The target was a cyclase/dehydrase from Actinomycetota.

Target sequence: MELHHAEHVAADPGRLYAALADVDNLPRYVPQVRAAHATGDGHVQVEARYGGHTQTGQAWFRADESARAIEWGTDGGPYHGRLAVEPDGDGSRLTLSLTATHGDPDRDVAATLDAIRRLVEAEV

Starting nanobody, numbered sequentially along the chain: QLQLVESGGGLVQAGGSMRLSCAASGTVSYVVIGWHRQAPGKQRELVAKILGGYPESDDSVKGRFTISRDNTKNTVYLQMNSLKVEDTAVYYCAAVAFDGDFELYWGQGTQVTVSS

Modelled complex:
């Protein structure tokens, strides 16, 4: 099952992309992810929690600054995601594409979009 | 917990330059970090911040002040050029970190005095 969402985010496209492309921020906007560390080979080591269970593993992660897009997924698995940022008026148009295998993908998308807004709106 | 320690302040002539440093350490990492300043009798105001490597400066200092950080992300700098007497203030490092919720942390401040 593949899901596509587009939302307006009141943030500069450069700032929004930079926040999303930083691997250290994955636990801050991917609700199931507890920790993420780049391994230096286009992969991230991920600790995630699903249904009270902790899982660890690697995911591939690609950030394309010129396209302002990031993609991720499991090697050989069905899980794949893409975020892309485009200018939209005085803010950004954020598009999210997910390939989900089970669960409630609409709830997962809503939670991710809410977390992204909170991340990019964090005021120092 | 996150600790922020500023350094680099002092006395400088108008037109001069100065670099402030903020060392960030603790059990949590910051999400966004930046600099505020408070001049005598004034409200504390944001000067510059960096989020995910993306720097932003307030319009009042744009072109003169630049925020940056080292490769470890643990030390954040404010390079201040073309200093004016009105830049005289206590400069504070501030950061937001995530530990279940977003929390704001402040340093102790460092005095910058610009003489004419």
């Amino acid at each position: 099952m593949e899901l596509h969402h587009a939302e307006h985010v009141a943030a500069d496209p450069g700032r929004l992309y930079a926040a999303l492309a930083d691997v250290d921020n994955l636990p801050r906007y991917v609700p199931q992810v507890r920790a993420a560390h780049a391994t230096g080979d286009g992969h991230v080591q991920v600790e995630a929690r699903y249904g009270g269970h902790t899982q660890t593993g690697q995911a591939w992660f690609r950030a394309d600054e010129s396209a302002r897009a990031i993609e991720w997924g499991t090697d050989g698995g069905p899980y794949h995601g893409r975020l892309a940022v485009e200018p939209d008026g005085d803010g950004s148009r954020l598009t999210l594409s997910l390939t989900a295998t089970h669960g409630d993908p609409d709830r997962d998308v809503a939670a991710t979009l809410d977390a992204i807004r909170r991340l990019v709106e964090a005021e120092v | 917990q996150l600790q922020l320690v500023e350094s680099g302040g002092g006395l400088v002539q108008a037109g001069g330059s100065m670099r402030l440093s903020c060392a960030a350490s603790g059990t949590v990492s910051y999400v966004v970090i930046g600099w505020h300043r408070q001049a005598p009798g004034k409200q504390r105001e944001l000067v510059a911040k960096i989020l995910g490597g993306y720097p932003e400066s307030d319009d009042s200092v744009k072109g003169r002040f630049t925020i940056s950080r080292d490769n470890t992300k643990n030390t954040v700098y404010l390079q201040m050029n073309s200093l004016k007497v009105e830049d005289t203030a206590v400069y504070y490092c501030a950061a937001v970190a995530f530990d279940g919720d977003f929390e704001l942390y402040w340093g102790q401040g460092t005095q910058v005095t610009v003489s004419s």

All structures and binding outcomes here came from computed models of the complex, and none was measured.

## Tyr54Thr

In CDR2, the nanobody's Tyr54 hydrogen-bonded to the target's Asp12 and lay against its Gly14, Arg15 and Ala18. Variant Tyr54Thr showed a predicted loss in affinity, so the starting design remained the incumbent. The variant could not be placed reliably on the target. Threonine keeps a hydroxyl, but probably lacked the ring's reach and broad surface.

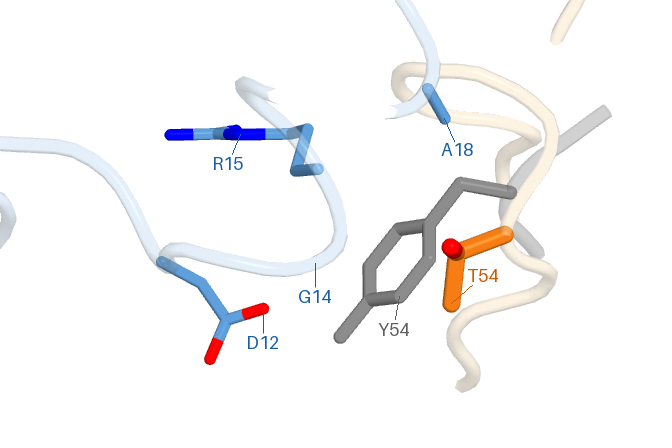
Tyr54Thr laid onto the earlier pose near target Asp12, Gly14, Arg15 and Ala18, with the old side chain gray, the new one orange and target residues blue. Dashes in these pictures mark polar contacts in a single prediction; some don't hold up in repeat predictions, and the text doesn't count them.

## Gly52Ser

Gly52, also in CDR2, only grazed the target's Ala18 and Asp22. When Gly52Ser was introduced, the modelled complex was far tighter, and this variant became the incumbent.

Serine rested against both residues and hydrogen-bonded to target Asp22 and Asn25. Elsewhere, binder His36 gained packing against target Val124, while binder Leu51 lost contact with target Arg15 and binder Lys73 lost its salt bridges to target Asp22 and Asp24. A small hydroxyl placed among polar partners apparently outweighed those losses.

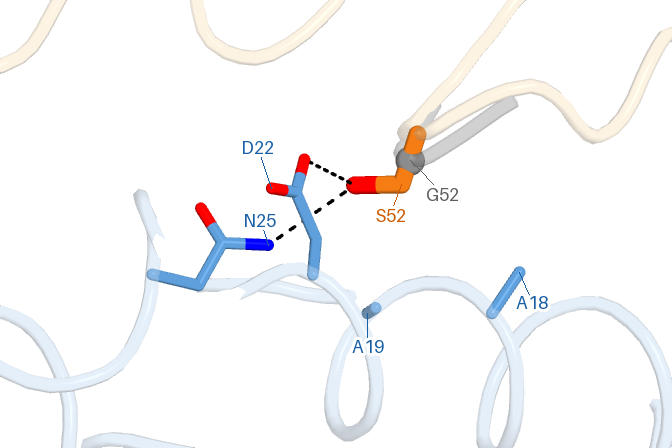
Gly52Ser beside target Ala18, Ala19, Asp22 and Asn25.

## Ser52Arg

Ser52Arg exchanged that serine, with its bonds to target Asp22 and Asn25, for a long, positive side chain. In the predictions it seemed highly unfavorable to binding, and serine stayed. No dependable binding pose emerged. Although arginine can pair with aspartate, it was probably too large to sit so close to the target.

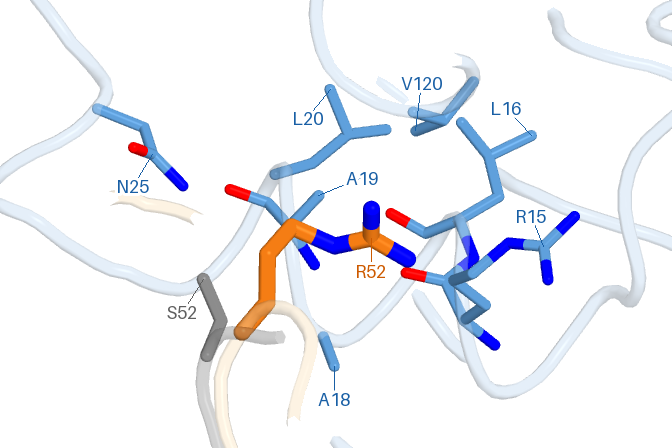
Ser52Arg laid onto the earlier pose, among target residues including Arg15, Ala18, Ala19 and Asn25.

## Gly34Met

Gly34 in CDR1 made only glancing contact with Val124, the last residue of the target sequence. Carrying Gly34Met, the nanobody was predicted to be a far weaker binder than the incumbent, and the substitution was dropped. The modelling gave no convincing arrangement of the pair. Glycine may have left room for the end of the target chain that methionine would fill.

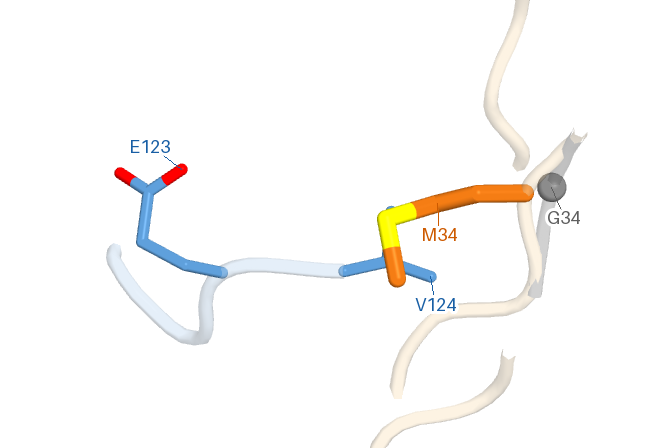
Gly34Met laid onto the earlier pose near target Glu123 and Val124.

## Asp101Phe

Asp101 in CDR3 formed a salt bridge with the target's Arg118. Variant Asp101Phe showed a large loss in computed affinity and was set aside. Its position on the target was uncertain. Phenylalanine cannot form the salt bridge, but its bulky, nonpolar ring may also have disturbed the loop, and this variant could not separate those effects.

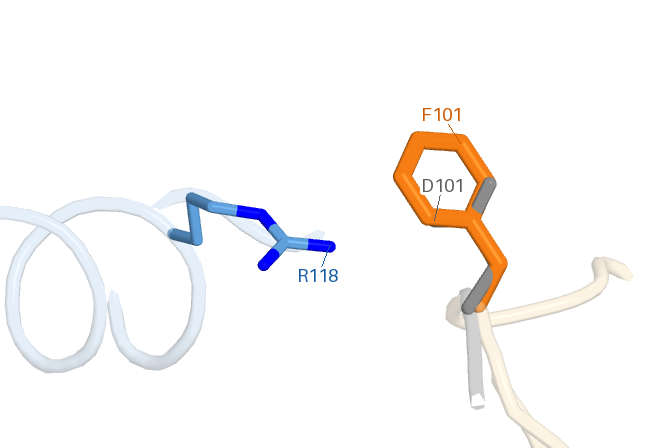
Asp101Phe laid onto the earlier pose near target Arg118.

## Leu104Arg

Leu104 in CDR3 leaned on the target's Val124. With Leu104Arg introduced, the predicted complex was tighter, and the substitution joined Gly52Ser in the incumbent.

Arginine kept the valine contact and added a hydrogen bond to the backbone of target Glu123, although binder Val32 lost touch with target Ala122. Its hydrocarbon stem probably stood in for leucine, while its positive tip suited the acidic end of the target chain.

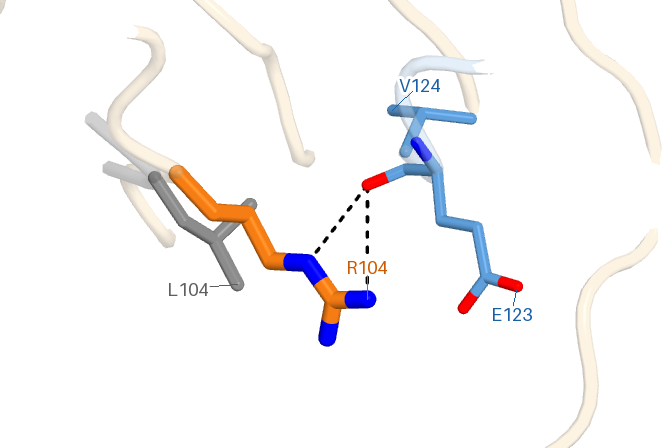
Leu104Arg beside target Glu123 and Val124.

## Phe102Trp

Phe102 in CDR3 lay against the target's helical residues Arg118 and Leu119. Placed in the incumbent, Phe102Trp seemed inconsequential for predicted binding and was not kept. Tryptophan held those contacts and reached target Ala122, but binder Arg104 no longer packed against target Val124. The gain and loss may have cancelled.

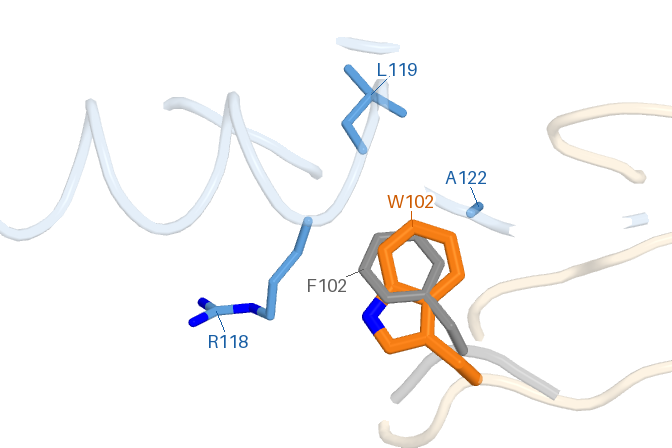
Phe102Trp beside target Arg118, Leu119 and Ala122.

## Phe98Gln

Phe98, another CDR3 ring, rested on the target's Arg28. Carrying Phe98Gln, the nanobody was expected to bind about as well as the incumbent, which stayed. Glutamine still lay against that arginine and also hydrogen-bonded to it, suggesting that a polar contact could make up for the missing ring.

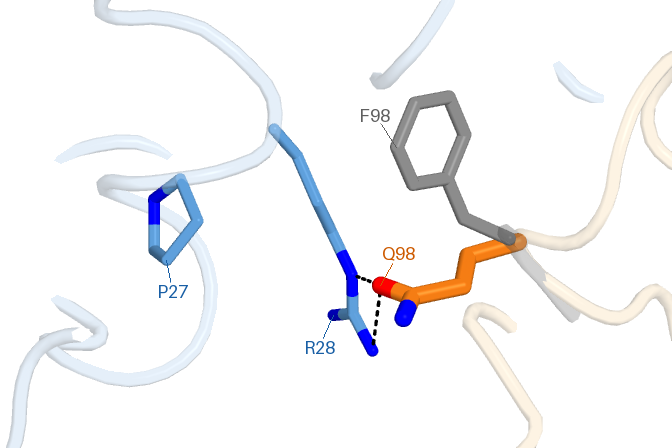
Phe98Gln beside target Pro27 and Arg28.

## Val96Ile

Val96 in CDR3 touched the target's Val124. Variant Val96Ile showed essentially no change in computed affinity, so valine was retained. Isoleucine extended the contact to target Glu123, while binder Arg104 lost its packing against target Val124. The extra carbon seemed to redistribute contacts without improving the fit.

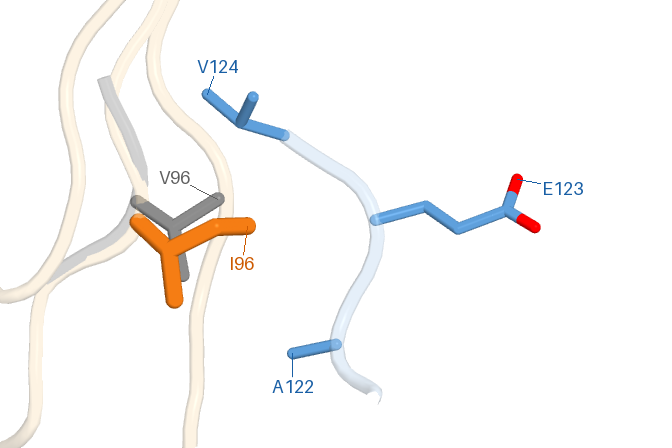
Val96Ile beside target Ala122, Glu123 and Val124.

## Val32Trp

Val32 in CDR1 also sat against the target's Val124. When Val32Trp was introduced, the modelled complex was weaker, and the incumbent stood.

Tryptophan touched target Arg15, Ala122 and Val124 and hydrogen-bonded to the backbone of target Leu119. These richer contacts did not explain the loss, though fitting so large a ring may have strained its surroundings.

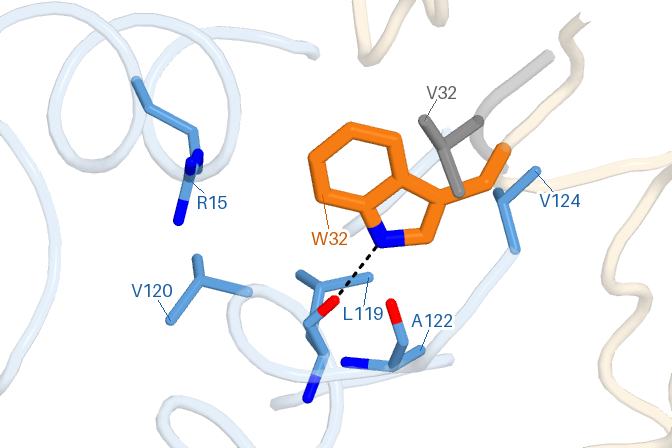
Val32Trp among target Arg15, Leu119, Val120, Ala122 and Val124.

## Ala94Met

Ala94, at the base of CDR3, just brushed the target's Val124. In the models, Ala94Met appeared strongly unfavorable to binding and was discarded. Methionine packed against that valine, while binder Arg104 ceased to. That lost contact had been tolerated in other variants, so crowding around the target's chain end seemed a likelier cause.

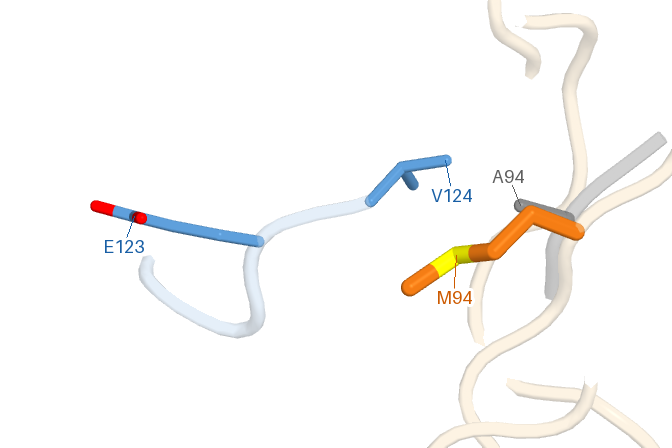
Ala94Met beside target Glu123 and Val124.

## Asp101Glu

Asp101Glu lengthened the binder's salt-bridge partner for target Arg118 while preserving its charge. The resulting nanobody was predicted to bind much like the incumbent, and aspartate stayed.

Glutamate made no consistent contact with the target, so the salt bridge appeared dispensable. The earlier loss with phenylalanine more likely reflected replacing a charged, water-friendly residue with a nonpolar ring.

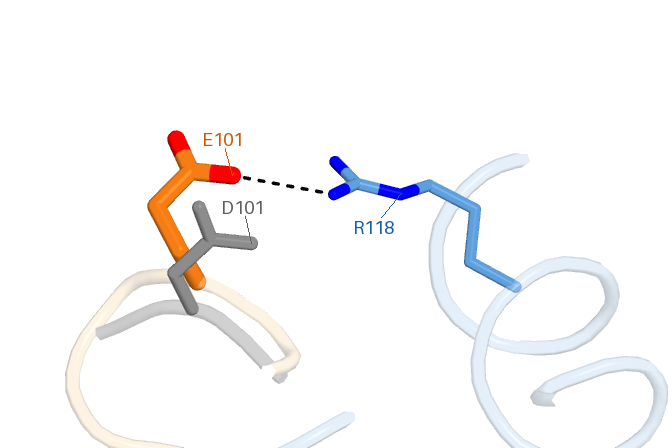
Asp101Glu near target Arg118.

## Phe102Tyr

Phe102Tyr added a hydroxyl to the binder ring lying on target Arg118 and Leu119. This variant showed a predicted gain in affinity and became the incumbent, retaining Ser52 and Arg104.

Like tryptophan, tyrosine kept the old contacts and reached target Ala122, but it left binder Arg104 packed against target Val124. No new hydrogen bond to the target appeared, so the benefit probably came from a modest extension that spared its neighbors.

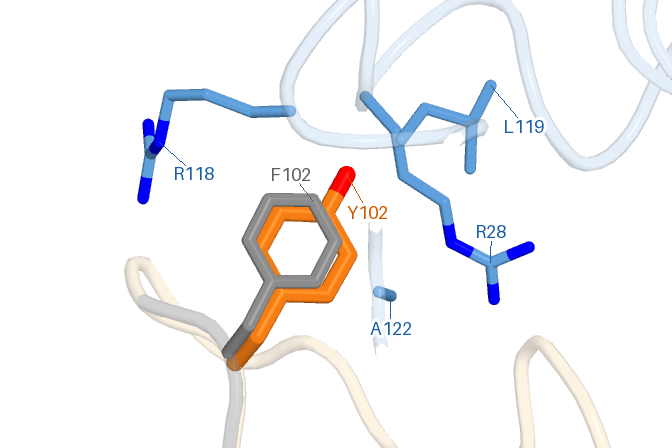
Phe102Tyr beside target Arg28, Arg118, Leu119 and Ala122.

## Ser52Gly

Binder Ser52 still touched target Ala18 and hydrogen-bonded to target Asp22 and Asn25. When Ser52Gly restored the starting residue, the computed complex was weaker, so serine remained. Glycine scarcely reached the target's Ala18 and Asp22, and binder Tyr102 lost contact with target Leu119. This supported the idea that serine's hydroxyl helped seat the nanobody.

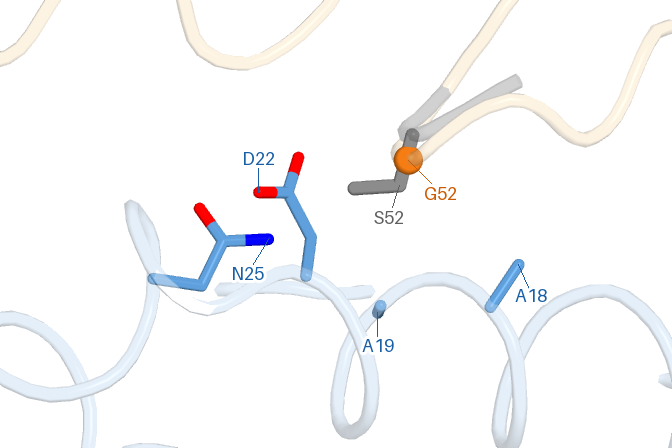
Ser52Gly beside target Ala18, Ala19, Asp22 and Asn25.

## Val96Ile alongside Tyr102

Binder Val96, which rested on target Val124, was changed to isoleucine again, now in the incumbent carrying Tyr102. Val96Ile once more seemed to matter little for predicted binding and was left out. Isoleucine touched target Ala122, Glu123 and Val124 with no contact lost elsewhere, suggesting that valine already supplied the useful packing here.

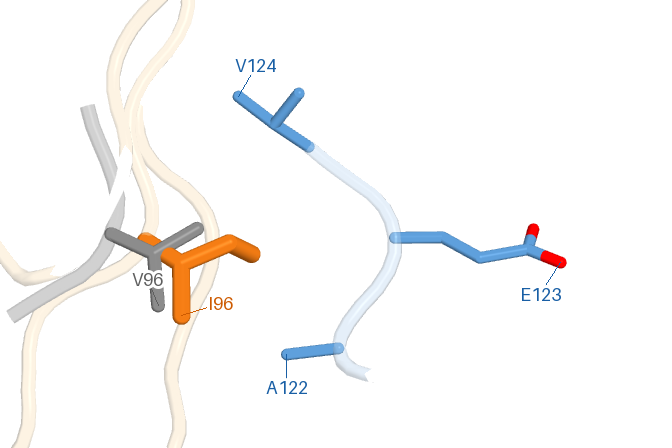
Val96Ile with target Ala122, Glu123 and Val124.

## Gly34Lys

Gly34Lys put a long, positive side chain where the binder's glycine had skimmed target Val124. Carrying it, the nanobody was expected to bind far more weakly than the incumbent, and glycine was kept. The models settled on no trustworthy pose. Since methionine had fared similarly, size was a likelier obstacle than charge.

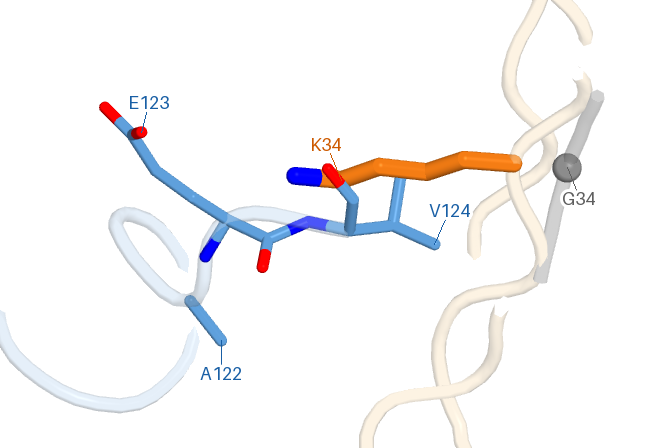
Gly34Lys laid onto the earlier pose near target Ala122, Glu123 and Val124.

## Arg104Lys

Binder Arg104 lay against target Val124 and hydrogen-bonded to the backbone of target Glu123. Variant Arg104Lys showed no appreciable change in predicted affinity, and arginine stayed. Lysine kept the packing but lacked the hydrogen bond. Arginine's advantage over leucine may therefore have owed more to positive charge on a long stem than to that particular bond.

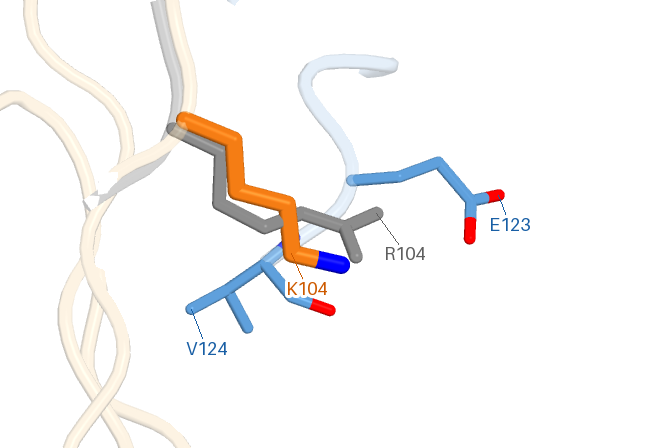
Arg104Lys beside target Glu123 and Val124.

## What this target wants from a binder

The best design overall was Gly52Ser + Phe102Tyr + Leu104Arg. It was predicted to bind far better than the start, with a confidently modelled interface.

Final sequence: QLQLVESGGGLVQAGGSMRLSCAASGTVSYVVIGWHRQAPGKQRELVAKILSGYPESDDSVKGRFTISRDNTKNTVYLQMNSLKVEDTAVYYCAAVAFDGDYERYWGQGTQVTVSS

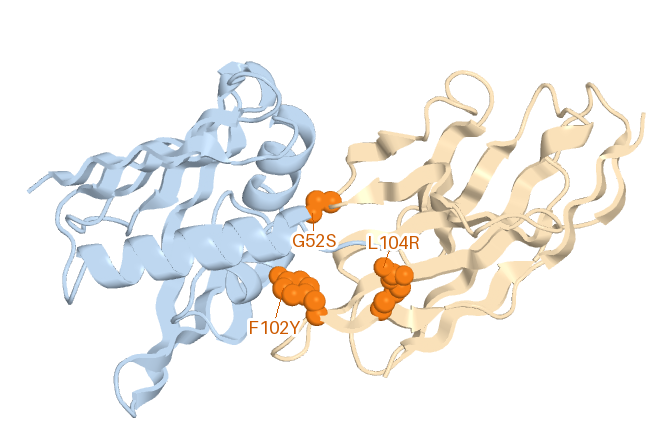
The whole final complex, with the target pale blue, the binder pale orange and the side chains that differ from the start as orange spheres.

In CDR2, the predictions favored a small hydrogen-bonding serine at position 52, facing target Asp22 and Asn25, and tyrosine at 54, spanning target Asp12 and the adjoining helix. In CDR3, they favored tyrosine at 102 against target Arg118, Leu119 and Ala122, and a long, positive side chain at 104 beside target Glu123 and Val124. Either acidic residue served at binder position 101, phenylalanine or glutamine at 98, and valine or isoleucine at 96.

The predictions argued against arginine or glycine at binder position 52, threonine at 54 and a nonpolar ring at 101. They also favored leaving room for the target's Val124, with compact residues at binder positions 32, 34 and 94, where every larger side chain tried reduced predicted binding.